# Substitutions in a minibinder against a reductive aminase-like domain

## The starting design

The target was a bacterial NADPH-dependent reductive aminase-like C-terminal domain-containing protein, and the binder was a helical miniprotein of 83 residues. No binder was made or assayed, so all structures and binding effects here are predictions.

Target: MARPPKRAPPPSGSKPTFDAHIGTLKALGAAAYLGADAGLASLHDLALLSGMYGLFAGFFHATALVDSEGIHAREFLQLLGPWMTAMMGELPGYAEKIDSGGHGLNVVSNLAMQATSLENILTATREQGVATSLLAPLLDLFRKRDSAGHGDEDISGVFELIRRRSGAGT

Starting design: SNQVMILRAFLRQARIYQADIDDNPEDYKDPRLLEEMREEVGGLTRLFRFVAGIYEKDATDEERELIRRTGDALDRAIRRLNQ

The two are predicted to dock like this:
């Protein structure tokens, strides 16, 4: 990377005016306010870490595949590193589809095709004697989305299977 | 297809490097930034040659065009960095 990317810190510590209908003790109001501000900042940190660990899981699975044939992790990283960098460029398009719900627009490689590809990857994983545990849950979601009639959509549609549902708060 | 999606991603990344170099020539007078960009472009070039070698055997016309455009962008980027 020629220049460090700009990174805006997530907003935290916003202090909404407490509604006057909360006649509860100052300690309760302070705890709710601090919890909301601290909880949102902590949630952003955990979300960023979850993305990081997902990246590491992909690295571990891919490296284990070639390790099974005696290829060293450092050598394979010469191919995998640039590969992962290039695939980061896909994320803005997926984010747009997640926000709009338009998973069927401008699809280059649809979910059904990519589910077949991931199935072939896990078949090869088993044939190499490598554990499937890091990627098998992802294939399960791809197949579930496909069987629900969404195979012509982009893989961003898998997000609809994991996002918060209307009844999640109960 | 998966090959088209992958090749489009390589072309997009190659063009990001090309544009950065073209738009920010003063940045690459710094030897540290120059060497870092050479490493980035070099890494993508080596990956691209490996993958293109696999895909070219049964490539469609669209895939061949993406391979050609990606190679041209990377070659241009390297030439600019070596000037």
């Amino acid at each position: 990377m020629a220049r460090p990317p700009k990174r805006a810190p997530p907003p935290s510590g916003s202090k909404p005016t407490f509604d006057a209908h909360i006649g509860t003790l100052k300690a309760l109001g302070a705890a709710a306010y601090l919890g909301a501000d601290a909880g949102l900042a902590s949630l952003h940190d955990l979300a960023l870490l979850s993305g990081m660990y997902g990246l590491f899981a992909g690295f571990f699975h891919a490296t284990a595949l070639v390790d099974s044939e005696g290829i060293h992790a450092r050598e394979f990283l010469q191919l995998l590193g640039p590969w992962m960098t290039a695939m980061m460029g896909e994320l803005p398009g997926y984010a747009e589809k997640i926000d709009s719900g338009g998973h069927g627009l401008n699809v280059v490689s649809n979910l059904a095709m990519q589910a077949t590809s991931l199935e072939n990857i896990l078949t090869a994983t088993r044939e190499q004697g490598v554990a499937t545990s890091l990627l098998a849950p992802l294939l399960d979601l791809f197949r579930k989305r496909d069987s629900a009639g969404h195979g012509d959509e982009d893989i961003s549609g898998v997000f609809e299977l994991i996002r918060r549902r209307s009844g999640a708060g109960t | 297809s998966n090959q088209v999606m992958i090749l489009r991603a390589f072309l997009r990344q190659a063009r990001i490097y090309q544009a950065d170099i073209d738009d920010n020539p003063e940045d690459y007078k710094d030897p540290r930034l120059l060497e870092e960009m050479r490493e980035e472009v070099g890494g993508l070039t080596r990956l691209f040659r490996f993958v293109a070698g696999i895909y070219e055997k049964d490539a469609t016309d669209e895939e061949r065009e993406l391979i050609r455009r990606t190679g041209d962008a990377l070659d241009r980027a390297i030439r600019r960095l070596n000037q």

Binder helix 1 lay along the target. Its N-terminal end met the target's Val108, Ser109, Gln114 and Ser117. Further along, Ile6, Ala9, Phe10 and Gln13 covered target residues Trp83, Ala86 and Met87, and Arg12 formed a salt bridge with Glu90. From binder helix 3, Leu47 and Phe50 reached the patch around the target's Leu79.

All substitutions were in the binder. Each trial was built on and compared with the incumbent, the best design up to that point.

## The start of helix 1, and helix 3

Trial 1, Met5Phe, replaced a side chain resting on the target's Ser109 and Gln114. The calculation strongly disfavored it. No reliable binding pose emerged, leaving no contacts to explain the result.

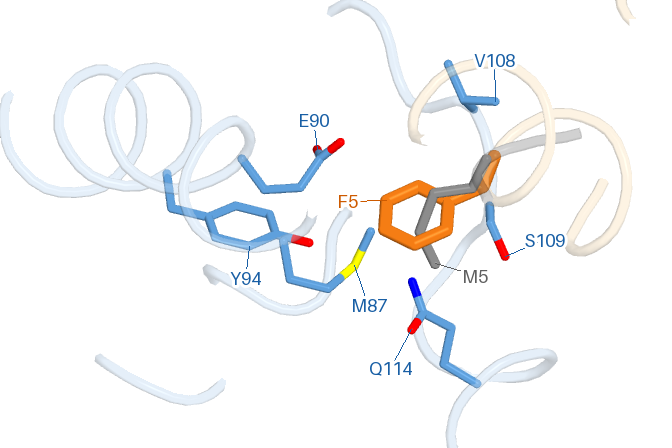
Met5Phe near target Ser109 and Gln114, with the old side chain in gray, the new one in orange and target residues in blue. Each close-up shows one of several predicted models, with close polar atoms joined by dashes; a bond that most other predictions lack is treated as absent in the text.

Trial 2, Phe48Leu, altered a helix 3 residue with no lasting target contact. Computed binding went up, and this design became the incumbent. Leu48 also stayed off the target, so any benefit was probably indirect, perhaps through the binder's own packing.

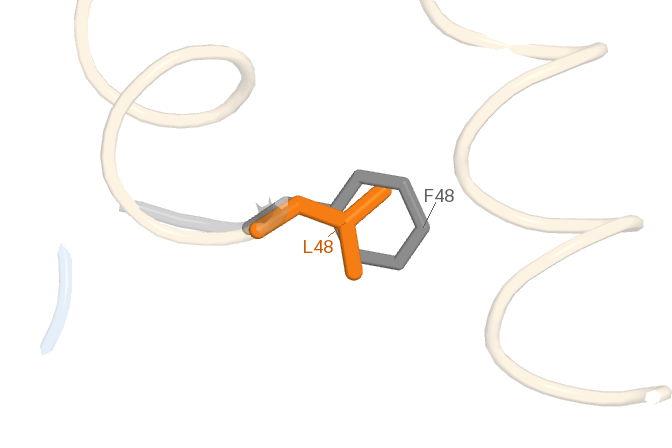
Phe48Leu, with no target residue near enough to draw.

In trial 3, Asn2Leu removed a side chain that hydrogen-bonded to the target's Ser109 and Ser117. The calculation favored it, and it was carried forward. Leu2 kept the backbone hydrogen bond to Ser109 and lay against Gln114, which binder Met5 no longer touched. Nonpolar packing may be worth more here than hydrogen bonds that compete with water.

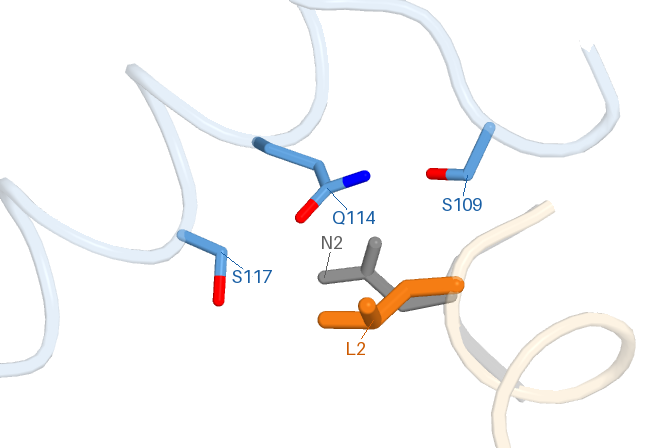
Asn2Leu beside target Ser109, Gln114 and Ser117.

Trial 4 combined Leu2Met/Arg46Phe/Leu47Ala. Leu2 had touched the target's Ser109 and Gln114, Arg46 had no regular partner, and Leu47 had covered Leu79, Pro82 and Trp83. Computed binding fell sharply. Met2 shifted from Gln114 to Ser117, Phe46 reached Gln78 and Leu79, and binder Val51 met Trp83, but Ala47 only grazed Leu79 and Pro82. Lost hydrophobic bulk at position 47 was a plausible cause, though not isolated.

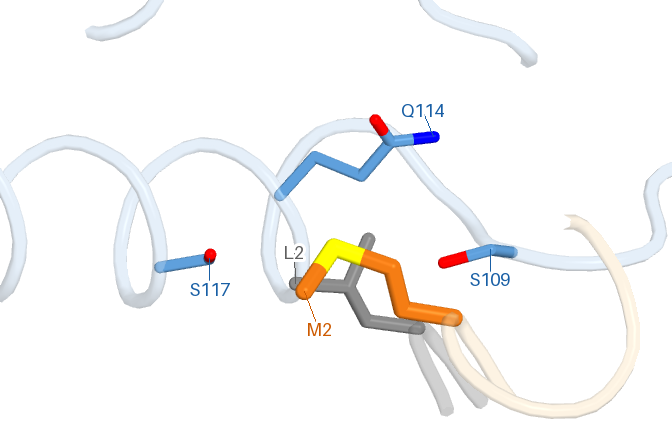
Leu2Met beside target Ser109, Gln114 and Ser117.

Trial 5 repeated Met5Phe, with Met5 now touching only the target's Ser109. Computed binding was essentially unchanged, and the incumbent stayed. Phe5 contacted Ser109 and Glu90. The contrast with trial 1 suggested that tolerance of the ring depended on Leu2, Leu48 or both.

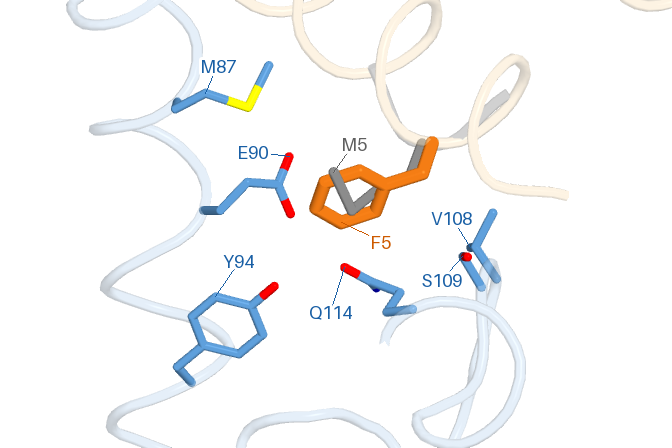
Met5Phe with target Glu90, Ser109 and their neighbors.

Trial 6 introduced Met5Phe/Ile16Arg/Phe50Lys. Met5 had touched the target's Ser109 and Phe50 its Leu79, while Ile16 had no lasting contact. The calculation favored the set, which became the incumbent. Phe5 lay against Glu90 and Tyr94, and binder Ala9 also reached Glu90. Arg16 took over contact with Gly89 from binder Arg12, which lost its hydrogen bond there. Lys50 still touched Leu79, presumably through its aliphatic stem. Since Met5Phe alone had been neutral, the gain probably required at least one of the other substitutions.

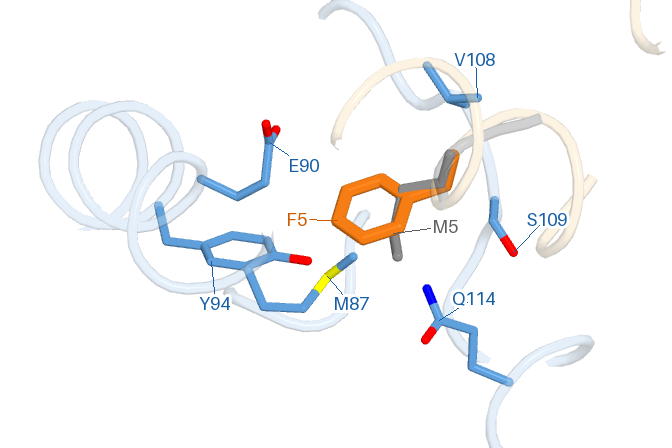
Met5Phe with target Glu90, Tyr94 and surrounding residues.

## The middle of helix 1, and helix 4

Trial 7, Gln13Thr, shortened a side chain lying on the target's Ala86. Computed binding went down. Thr13 still touched Ala86, while binder Arg16 lost Gly89. These contacts offered no firm explanation, but β-branched threonine suits a helix less well than glutamine.

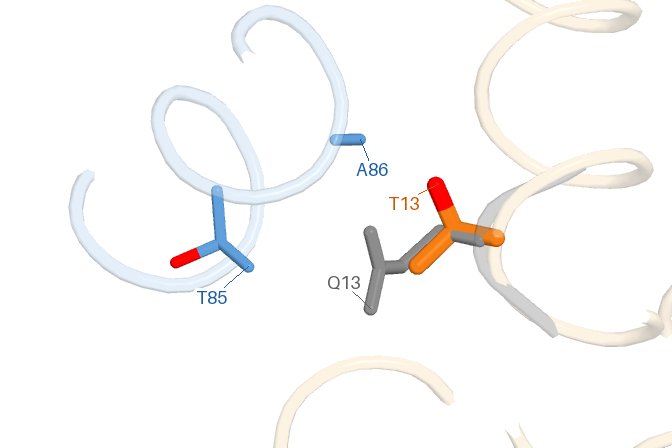
Gln13Thr beside target Thr85 and Ala86.

Trial 8, Ile78Thr, changed a helix 4 residue with no regular target contact. The calculation was indifferent, and Ile78 was retained. Thr78 gained no partner. Arg16 again lost the target's Gly89, suggesting that this contact mattered little by itself.

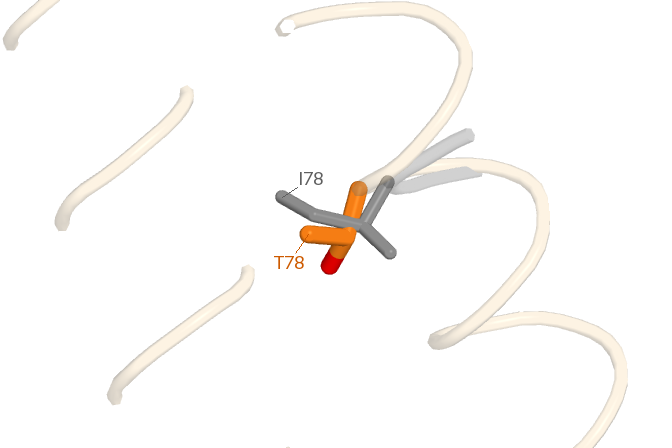
Ile78Thr, with no target residue within drawing range.

## The Arg3 contacts and position 2

Trial 9 tested Leu2Met/Asp27Glu/Lys50Val. Leu2 had engaged the target's Ser109 and Gln114, Asp27 in helix 2 had formed a salt bridge with Arg3, and Lys50 had touched Leu79. The combination was disfavored by the calculation. Met2 kept Gln114 and Val50 kept Leu79, but the backbone bond to Ser109, the salt bridge and binder Phe5's contact with Glu90 disappeared. Any of these losses could have contributed.

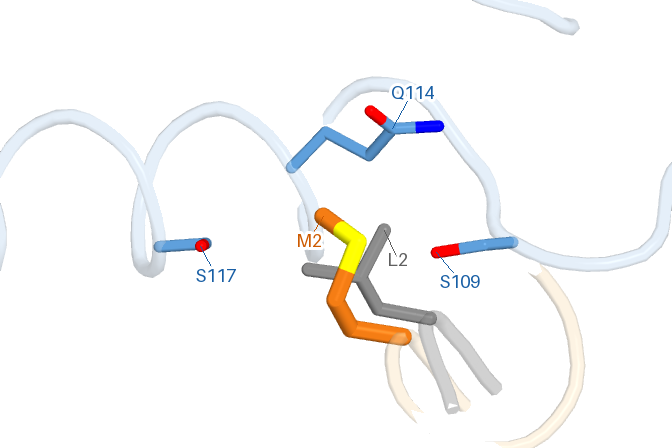
Leu2Met with target Ser109, Gln114 and Ser117.

In trial 10, Asn24Ser shortened a loop residue that lay against the target's Arg3 and hydrogen-bonded to it. Computed binding held level, and the incumbent remained. Ser24 did not hold Arg3, and binder Arg16 left Gly89, so both contacts appeared dispensable.

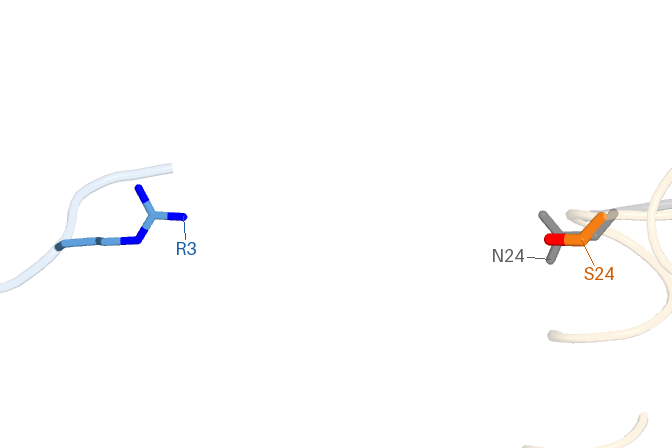
Asn24Ser near target Arg3.

Trial 11 combined Leu2Thr/Asp20Tyr/Leu44Val. Leu2 had contacted the target's Ser109 and Gln114, Asp20 had formed a salt bridge with Arg3, and Leu44 had brushed Pro82. The calculation strongly disfavored the set and found no dependable pose. Removing the charge at position 20 or shortening either leucine might have been responsible.

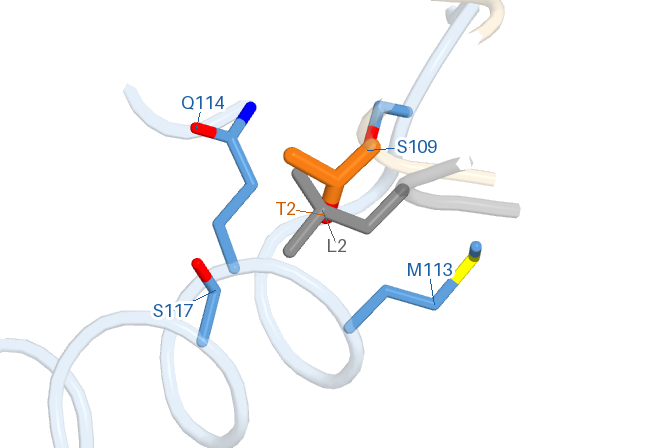
Leu2Thr near target Ser109, Met113, Gln114 and Ser117.

Trial 12 made Leu2Val alone, again at the residue meeting the target's Ser109 and Gln114. Computed binding dropped. Val2 kept the backbone bond but lost Gln114. Binder Phe5 also lost Glu90, while Arg8 gained Val108. Valine was probably too short to reproduce leucine's packing.

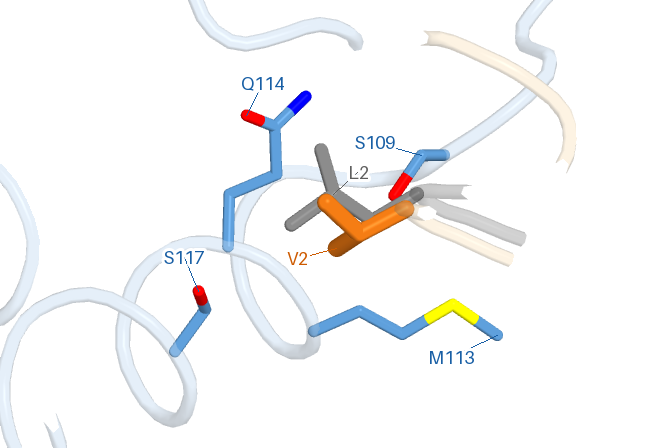
Leu2Val near target Ser109, Met113, Gln114 and Ser117.

## The Val108 loop and the Trp83 patch

Trial 13 introduced Val4Ala/Phe5Met/Leu47Val. Val4 had rested on the target's Val108, Phe5 on Glu90 and Tyr94, and Leu47 on Leu79, Pro82 and Trp83. Computed binding stayed about the same, and the set was not adopted. Ala4 only skimmed Val108, and Val47 lost Trp83. However, Met5 reached Val108, Ser109 and Gln114, binder Arg8 met Val108, and binder Val51 met Trp83, which may have compensated.

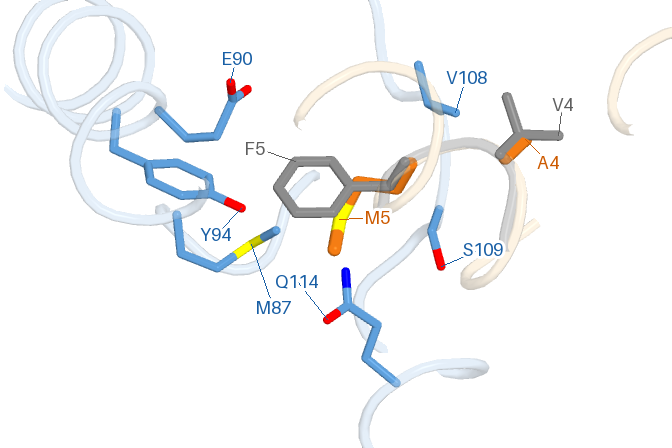
Phe5Met and Val4Ala with target Glu90, Tyr94, Val108, Ser109 and Gln114.

Trial 14 tested Asp20Tyr/Asp27Glu/Leu47Phe. Both aspartates had formed salt bridges with the target's Arg3, and Leu47 had covered Leu79, Pro82 and Trp83. Computed binding went down steeply. Tyr20 only brushed the target's Arg7, and Glu27 found no stable partner, whereas Phe47 kept leucine's contacts. The lost salt bridges were a likely cause, although crowding by Phe47 could not be excluded.

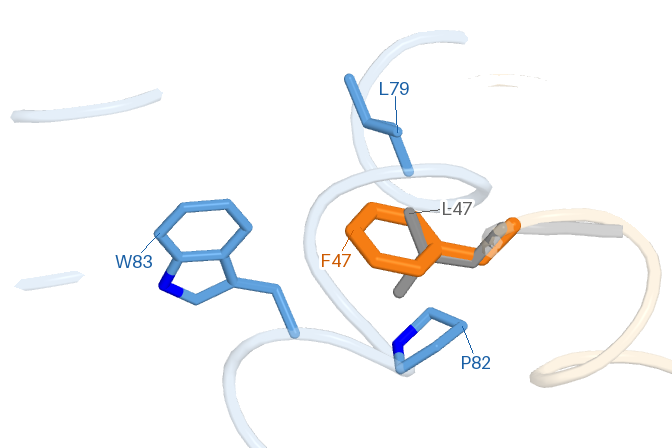
Leu47Phe at target Leu79, Pro82 and Trp83, with the old binder superimposed on the new pose.

Trial 15, Phe10Trp, enlarged a ring seated against the target's Trp83, Ala86 and Met87. It was strongly disfavored by the calculation. Trp10 retained only Trp83, suggesting that the larger indole could not settle into the same space.

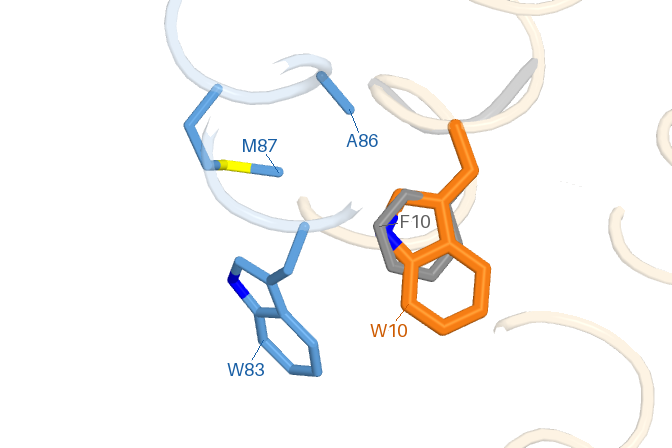
Phe10Trp at target Trp83, Ala86 and Met87.

## The resulting design

The best design was that of trial 6, carrying Asn2Leu/Met5Phe/Ile16Arg/Phe48Leu/Phe50Lys. Its computed binding was far above that of the start, and its interface was predicted with confidence.

Final design: SLQVFILRAFLRQARRYQADIDDNPEDYKDPRLLEEMREEVGGLTRLLRKVAGIYEKDATDEERELIRRTGDALDRAIRRLNQ

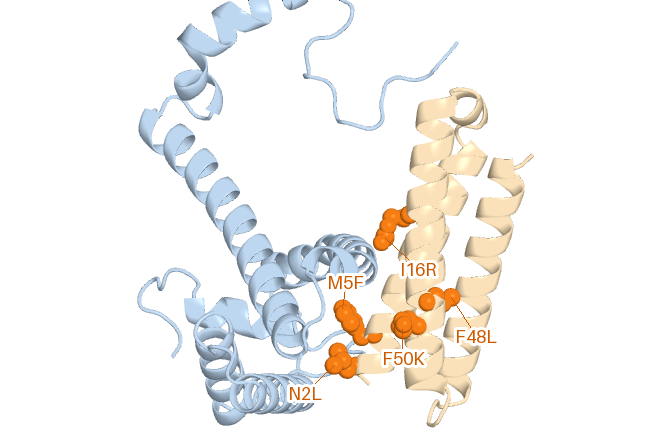
The final complex, with the target in pale blue, the binder in pale orange and side chains that differ from the start as orange spheres.

## What the predictions favor against this target

The predictions favored a close-fitting hydrophobic cover for the target's Leu79, Pro82, Trp83, Ala86 and Met87, supplied by binder Ile6, Ala9, Phe10 and Leu47. Position 10 preferred phenylalanine to tryptophan. At position 47, valine was tolerated in one combination, while alanine and phenylalanine appeared only in strongly disfavored sets.

Beside the target's Ser109 and Gln114, binder position 2 preferred leucine to asparagine or valine. Position 5 accepted methionine or, depending on the background, phenylalanine. Glutamine was favored over threonine at position 13, and leucine over phenylalanine at position 48, off the interface. Arg16 and Lys50 were supported only as part of a combination.

Around this core, binder Arg12 paired with the target's Glu90, and Asp20 and Asp27 with its Arg3. Every set that replaced either aspartate was disfavored, so the predictions support keeping both, although neither was tested alone.